# Substitutions in a nanobody against a Thalassovita diguanylate cyclase

Target, a diguanylate cyclase from Thalassovita (possibly a single domain): MNTQDMRAELNDALGRHAAWKIRLREAAISKETDLPVDMIKRDDCCKFGKWLQALPAETRNSTEAQTVQDLHAKFHSVAGNVAEQIAAGQIDGALAALDGQVYKTSSDSLARAVTHWRTSLHR

Starting nanobody, numbered sequentially along the chain: EVQLVESGGGLVQAGGSLRLSCAASGFTFSKYLATWYRQAPGKEREWVAAIISEVSIDYADSVKGRFTISRDNSKNTVYLQMNSLKPEDTAVYYCNVEHKYSPGNEESYWGQGTQVTVSS

A model of the two together, with the target as the first chain:
Amino acid sequence: MNTQDMRAELNDALGRHAAWKIRLREAAISKETDLPVDMIKRDDCCKFGKWLQALPAETRNSTEAQTVQDLHAKFHSVAGNVAEQIAAGQIDGALAALDGQVYKTSSDSLARAVTHWRTSLHR
Amino acid sequence: EVQLVESGGGLVQAGGSLRLSCAASGFTFSKYLATWYRQAPGKEREWVAAIISEVSIDYADSVKGRFTISRDNSKNTVYLQMNSLKPEDTAVYYCNVEHKYSPGNEESYWGQGTQVTVSS
């Protein structure tokens, strides 16, 4: 796996996961009824999650990769809980959760870990 | 089938403005998250702005207050109004779309990009 391809995928993951906040906010505002809660909760249904699972074991087992995998799973759990509230019609709770500290911490932690891994590959 | 075509790039002096367009064919924008990215020479592609609806918009900190993303669903087009341009905004700008809510949808569509060059 070359470093340039890895940096590109890590970089794309930052944007895709940052966008989950506006996706879930729009789903709440529109009271979306076909939200795929179970897929959102899983860390292995998105492009980045599939890419992580396909990495060679040596790369996947590095400290940086393991940190990202853990935080990615935690982020999807938090985002999926918001999606679950939306699907249950608990719109005010979902909007509050999106602005809450649990969501912010999970999103920021993942972004920092991905950025750290990307930077470590440059060196 | 599915095509995104960016336009509106060019050469502009610092402080100037440009409006980028991303015209889509083969699908309907209203079901998609649309995102502008940019890539400067020798740098990684960076996220710039994203839109799902006029109330569901986000920006990178580096462009907040200067750039405005918008969408016209009747024209199947996403726009990026770029004001107060700086030399560091020089990049190829790419439009990307993905389904709103389906993380298992592998389809992500990219345009070929439009060059923006900001001279000092």
């Amino acid at each position: 796996m070359n470093t340039q391809d890895m940096r590109a995928e890590l970089n794309d993951a930052l944007g895709r996961h940052a966008a989950w906040k506006i996706r879930l906010r729009e789903a709440a505002i529109s009271k979306e009824t076909d939200l795929p809660v179970d897929m959102i909760k899983r860390d292995d249904c998105c492009k980045f999650g599939k890419w992580l699972q396909a990495l060679p074991a040596e790369t996947r087992n590095s400290t940086e990769a393991q940190t990202v995998q853990d935080l990615h799973a935690k982020f999807h759990s938090v985002a999926g809980n918001v999606a679950e509230q939306i699907a249950a019609g608990q719109i005010d709770g979902a909007l509050a959760a999106l602005d809450g500290q649990v969501y912010k911490t999970s999103s920021d932690s993942l972004a920092r870990a991905v950025t750290h891994w990307r930077t470590s590959l440059h060196r | 089938e599915v095509q995104l075509v960016e336009s509106g790039g060019g050469l502009v002096q610092a402080g100037g403005s440009l409006r980028l367009s991303c015209a889509a064919s083969g699908f309907t924008f209203s079901k998609y998250l649309a995102t502008w990215y940019r890539q400067a020479p020798g740098k990684e592609r960076e996220w710039v702005a994203a839109i799902i609806s006029e109330v569901s918009i986000d920006y990178a900190d580096s462009v907040k207050g200067r750039f405005t993303i918008s969408r016209d669903n009747s024209k199947n087009t996403v726009y990026l109004q770029m004001n107060s341009l700086k030399p560091e905004d020089t990049a190829v700008y790419y439009c990307n779309v993905e389904h709103k809510y389906s993380p298992g949808n592998e389809e992500s569509y990219w345009g070929q990009g439009t060059q923006v060059t900001v001279s000092s």

All structures and binding outcomes here are computer predictions, and none has been measured.

## Round 1

Is Leu33Trp/Gly104Leu predicted to weaken or strengthen binding?

Prediction: It weakens binding sharply, so the starting design remains the baseline. Binder Leu33, in CDR1, rests against target Ile22, while Gly104, in CDR3, grazes the target's Met39, Cys45 and Lys50. With both enlarged, the nanobody cannot be placed reliably on the target. Crowding is plausible, but either substitution could be responsible.

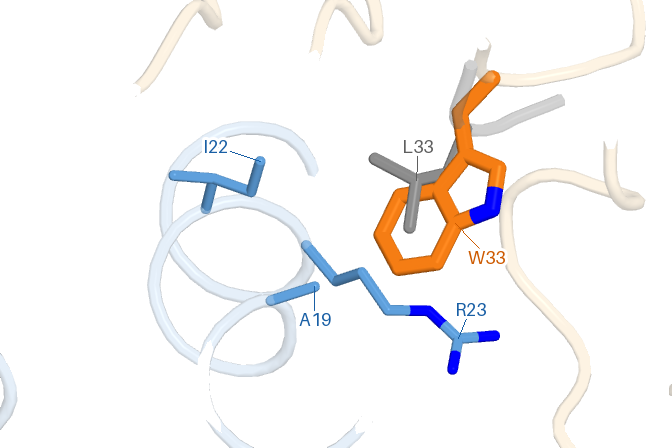
Leu33Trp beside target Ala19, Ile22 and Arg23, with the old side chain in gray, the new one in orange and target residues in blue. Only one of the repeated predictions is pictured each time, with dashes for its possible hydrogen bonds; the text goes by what most predictions agree on, which may be fewer bonds.

## Round 2

Is Ala34Met/His99Asp expected to be deleterious to binding?

Prediction: No, it is about neutral, and the baseline stands. Binder position 34, in CDR1, has no consistent target contact as either residue. In CDR3, His99 only brushes target Arg23, whereas Asp99 hydrogen-bonds to it through its own backbone. That bond brings no evident benefit.

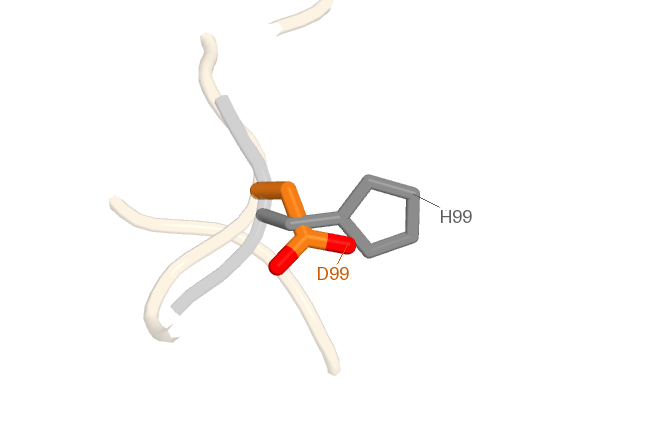
His99Asp, with no target residue near enough to be drawn.

## Round 3

If I introduce Gly104Thr, does predicted binding go down?

Prediction: No, it goes up, and this becomes the baseline. Like glycine, binder Thr104 touches target Met39 and Cys45 only lightly, but it skims Cys46 and Lys47 in place of Lys50. Elsewhere, the binder's framework Glu44 gains packing against target Arg7 and Asn11, and its Asn105 against target Arg16. Threonine restricts the backbone more than glycine does, so it may steady CDR3 in a useful shape.

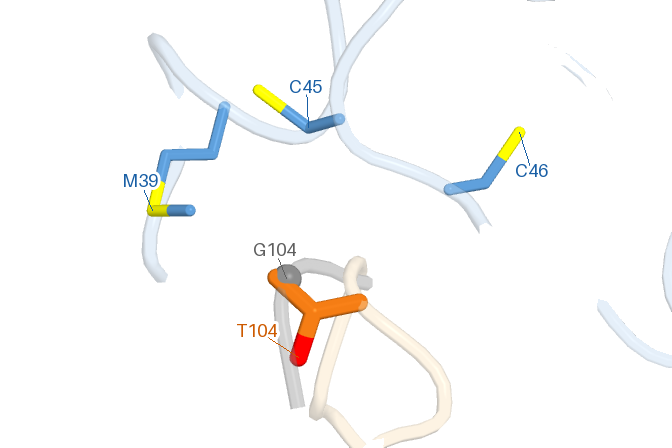
Gly104Thr beside target Met39, Cys45 and Cys46.

## Round 4

Does Ile52Tyr/Asp58Trp weaken or strengthen modelled binding?

Prediction: It weakens binding greatly and is discarded. Both positions lie in CDR2. Ile52 nestles against Ile22, Arg23 and Glu26 on a target helix, and Asp58 sits at the edge of target Ala18 and Ile22. The variant yields no dependable binding arrangement. Two large rings may not fit against this helix, though their effects cannot be separated.

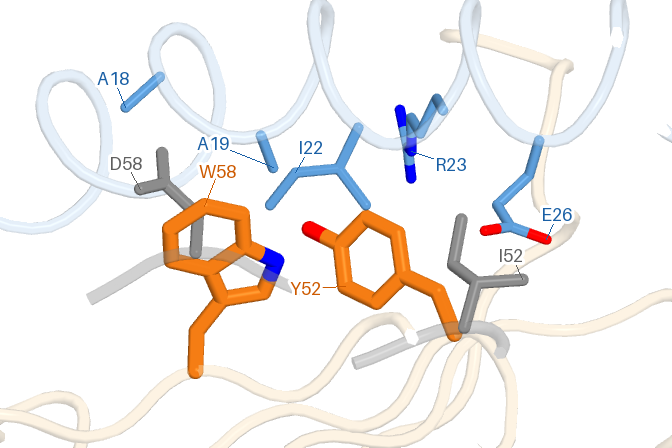
Ile52Tyr/Asp58Trp beside target Ala18, Ala19, Ile22, Arg23 and Glu26.

## Round 5

Is Ile52Phe/Glu106Asp predicted to be deleterious?

Prediction: Yes, severely, and the baseline is unchanged. Again no trustworthy complex forms. Binder Glu106, in CDR3, has only a glancing contact with target Lys50, and aspartate preserves its charge. Suspicion therefore falls on replacing the well-packed Ile52. Both aromatic variants fare badly, suggesting that the site suits a compact aliphatic side chain, although neither is tested alone.

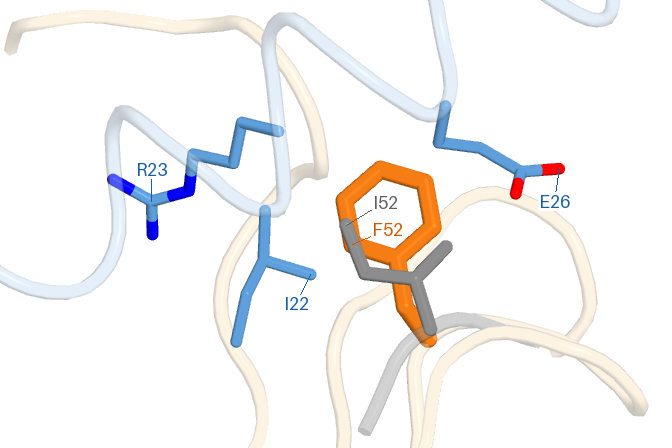
Ile52Phe beside target Ile22, Arg23 and Glu26.

## Round 6

If I introduce Ser56Phe, does computed binding drop?

Prediction: Yes, it drops, so serine stays. Binder Ser56, in CDR2, hydrogen-bonds to target Glu26. Phenylalanine lies against target Arg25, Glu26 and Ile29 but cannot offer that bond. Binder Ser53 also loses its bond to Glu26, while Val55 and Pro103 lose packing on target Ile29 and Trp20, respectively. Binder Lys100 and Tyr101 form new polar contacts with Glu26, but these apparently cannot replace its CDR2 partners.

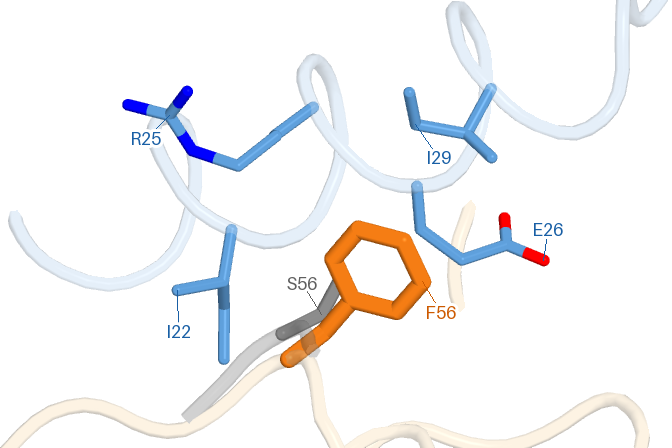
Ser56Phe beside target Ile22, Arg25, Glu26 and Ile29.

## Round 7

Is Glu107Asp expected to weaken or strengthen binding?

Prediction: Neither; binding is roughly steady, and the baseline is retained. This CDR3 position makes no lasting contact with the target before or after, so shortening its acidic side chain probably leaves the interface undisturbed.

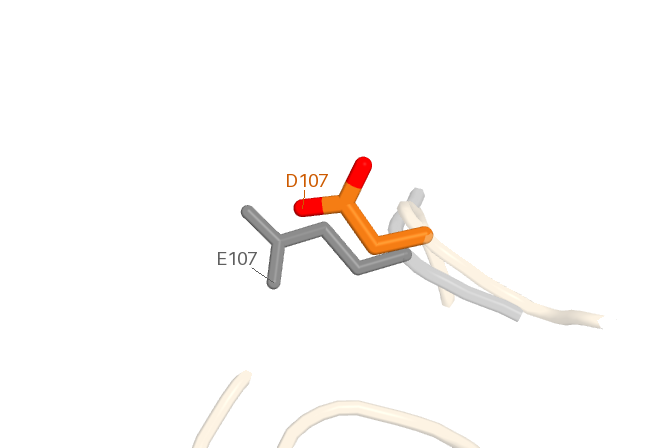
Glu107Asp, with no target residue within drawing range.

## Round 8

Is His99Glu/Tyr101Arg deleterious to predicted binding?

Prediction: Yes, it is deleterious and is set aside. Binder position 99 merely brushes target Arg23 either way. Tyr101, in CDR3, packs against target Ala27, Glu32 and Leu35 and hydrogen-bonds to Ser30. Arginine gains a salt bridge to Glu32 but gives up the other partners, and several framework contacts shift. An exposed charge pair may be poor compensation for the ring's packing, though Glu99 could also contribute.

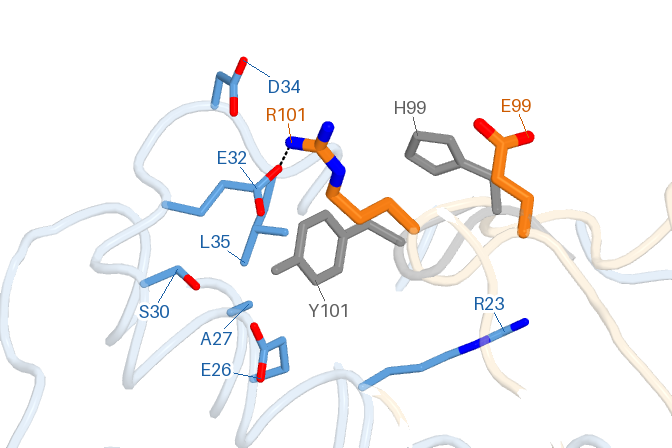
His99Glu/Tyr101Arg near target Arg23, Ala27, Ser30, Glu32 and Leu35.

## Round 9

If I introduce Pro103Trp/Asn105Trp, does modelled binding go down?

Prediction: No, it holds about steady, and the pair is not adopted. In CDR3, Pro103 sits on a hydrophobic target patch formed by Trp20, Pro36, Met39 and Ile40. Tryptophan leaves Met39 but extends to Arg23, Leu24, Ala27 and Leu35. Meanwhile, binder Trp105 keeps Asn105's packing on target Lys47 but loses the contact with Arg16 and the hydrogen bond to the Lys47 backbone. Binder Tyr101 also loses target Leu35. The gains and losses may simply cancel.

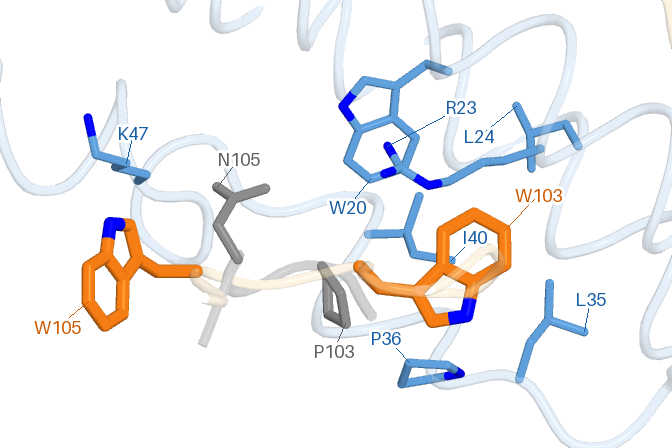
Pro103Trp/Asn105Trp near target Trp20, Arg23, Leu24, Leu35, Pro36, Ile40 and Lys47.

## Round 10

Does Tyr101Asn weaken or strengthen computed binding?

Prediction: It weakens binding, so tyrosine stays. Binder Asn101 still touches target Glu32 and Leu35 and adds a hydrogen bond to Glu32, but it loses Ala27 and Ser30. New contacts from binder Leu33 and Ser102 to target Arg23 do not make up the difference. This single substitution supports the reading of round 8: tyrosine's broad ring and hydroxyl seem to serve better than a polar link to Glu32.

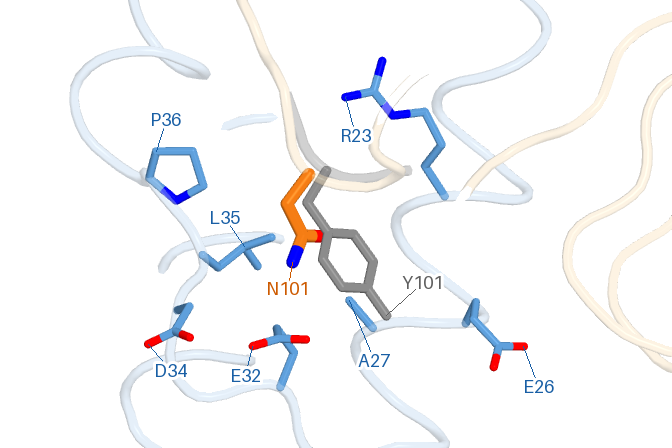
Tyr101Asn near target Glu26, Ala27, Glu32 and Leu35.

## Round 11

Is Ser56Asn/Ser108Asp predicted to be deleterious?

Prediction: No, it is advantageous, and both substitutions enter the baseline. Unlike phenylalanine, binder Asn56 keeps the hydrogen bond to target Glu26 while reaching Arg25. In CDR3, Asp108 turns serine's faint contact with target Arg16 into a salt bridge. Binder Leu33 and His99 also engage target Arg23, and Lys100 pairs with Glu26, although Trp47 and Val55 lose some packing. Both new side chains complement their partners, so neither can take sole credit.

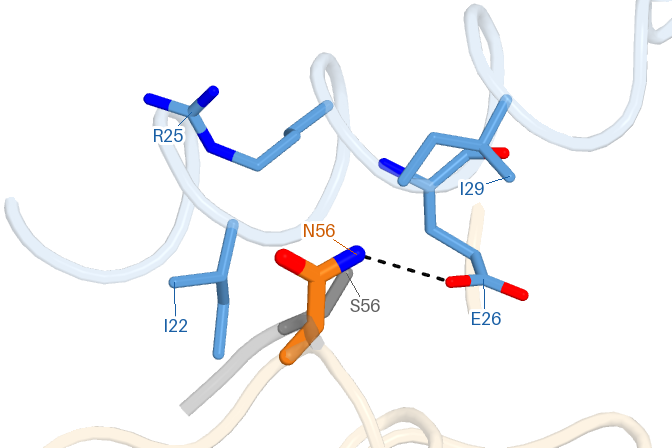
Ser56Asn beside target Ile22, Arg25, Glu26 and Ile29.

## Round 12

If I introduce Ile57Thr/Asp58Ala, does predicted binding fall?

Prediction: No, it rises, and the pair is carried forward. In CDR2, Ile57 has no regular target contact, while Thr57 just reaches target Ile22. Ala58 packs against Ile22, which aspartate only grazed. In the binder's framework, Trp47 settles on target Gly15 and Ala18, and Glu44 on Ala8, though CDR3's Glu98 loses its salt bridge to target Arg23. Replacing a charge with a small methyl group beside a hydrophobic residue may allow closer seating, but Thr57 could matter too.

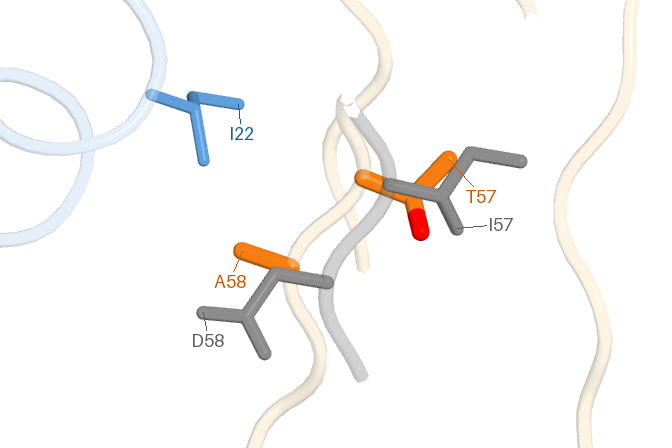
Ile57Thr/Asp58Ala beside target Ile22.

## Round 13

Is Ser53Lys/His99Glu expected to weaken or strengthen binding?

Prediction: It weakens binding markedly, and the baseline is kept. In CDR2, Lys53 replaces serine's hydrogen bond to target Glu26 with packing and a salt bridge, while binder Lys100 loses its own bridge to that residue. Glu99 lacks His99's backbone bond to target Arg23. Binder Glu98 regains Arg23, but Pro103 loses target Trp20, and Asn105 its bond to target Lys47. The two lysines may compete for Glu26 and unsettle CDR3. However, Glu99 also appears in the weakened variant of round 8, so the cause is uncertain.

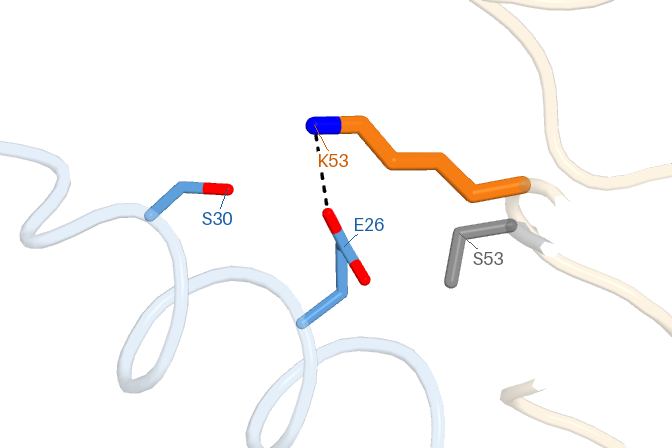
Ser53Lys beside target Glu26 and Ser30.

## Round 14

Is Ala34Met alone deleterious to modelled binding?

Prediction: No, it is essentially neutral and is not taken forward. As in round 2, neither side chain at this CDR1 position engages the target consistently, so the added bulk seems to have nothing to grip.

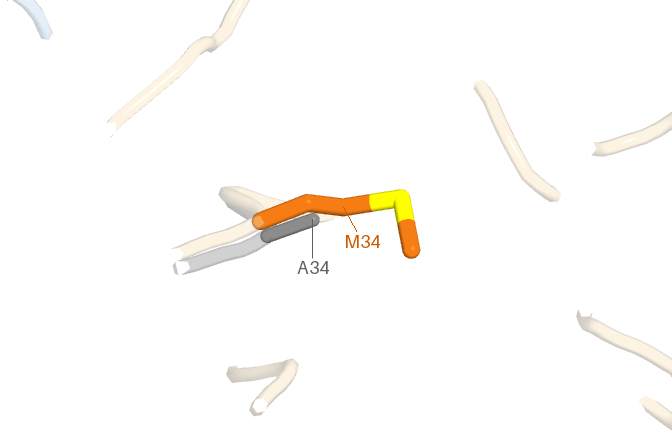
Ala34Met, with no target residue close enough to show.

## Round 15

If I introduce Val55Pro/His99Pro, does computed binding go down?

Prediction: No, it goes up, and this becomes the baseline. Binder position 55, in CDR2, has no stable target contact as either residue. Pro99 gives up histidine's backbone bond to target Arg23 and only skims it. Binder Asn56 gains a hydrogen bond to the backbone of target Ile22, while Asn105 loses its bond to target Lys47. These contacts do not clearly explain the gain. One or both prolines may stiffen a loop in a favorable shape.

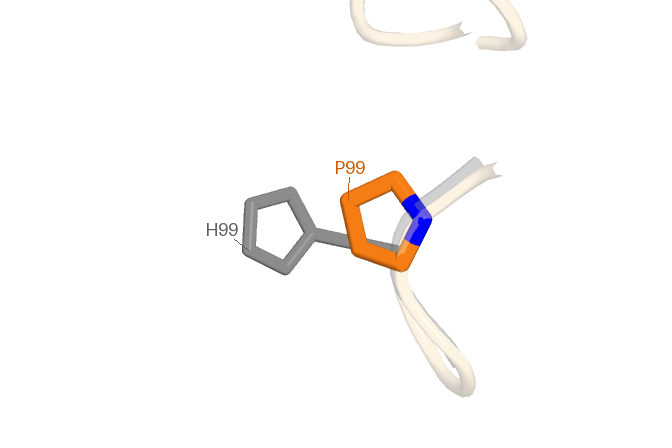
His99Pro, with no target residue near enough to appear.

## The resulting design

The best design overall carries Val55Pro/Ser56Asn/Ile57Thr/Asp58Ala/His99Pro/Gly104Thr/Ser108Asp. It is predicted to bind far better than the starting nanobody, with a confidently modelled interface.

Final sequence: EVQLVESGGGLVQAGGSLRLSCAASGFTFSKYLATWYRQAPGKEREWVAAIISEPNTAYADSVKGRFTISRDNSKNTVYLQMNSLKPEDTAVYYCNVEPKYSPTNEEDYWGQGTQVTVSS

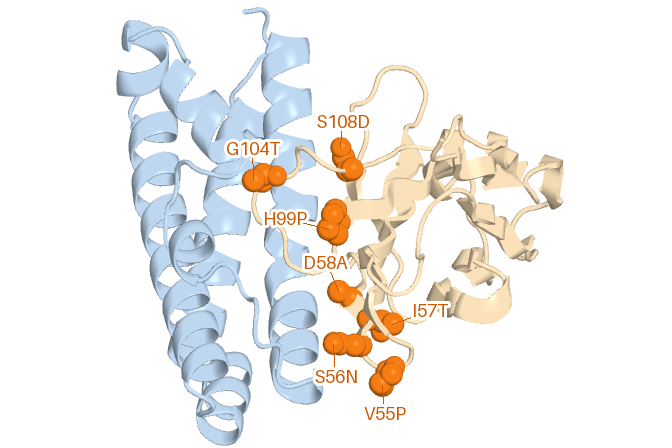
The whole final complex, with the target in pale blue, the binder in pale orange and side chains that differ from the start as orange spheres.

## What this target wants from a binder

The predictions favor close packing along the target helix that carries Ile22, Arg23 and Glu26. Binder Leu33 and Ile52 supply medium-sized aliphatic side chains there, with a small nonpolar residue nearby at 58. Target Glu26 appears best served by short hydrogen-bond donors at binder 53 and 56, together with Lys100.

In CDR3, the predictions favor Tyr101 against target Ala27, Glu32 and Leu35, a hydrophobic residue at 103 over target Trp20 and Pro36, and threonine at 104, whose backbone bonds to that of target Lys47. Acidic side chains meet the target's basic ones: binder Glu98 and Asp108 pair with Arg16, and Glu106 with Lys50. Framework Glu44, Arg45 and Trp47 extend the interface along target Arg7 to Ala18. Prolines at binder 55 and 99 are favored as a pair, possibly for loop shape.

The predictions argue against phenylalanine at binder 56 and against trading Tyr101 for a polar contact with target Glu32. Aromatics at 52, Trp33, Trp58, Leu104, Asp106, Lys53 and Glu99 also warrant caution in the binder, though each appears only in paired substitutions. Extra contact area or a new salt bridge does not by itself ensure better predicted binding.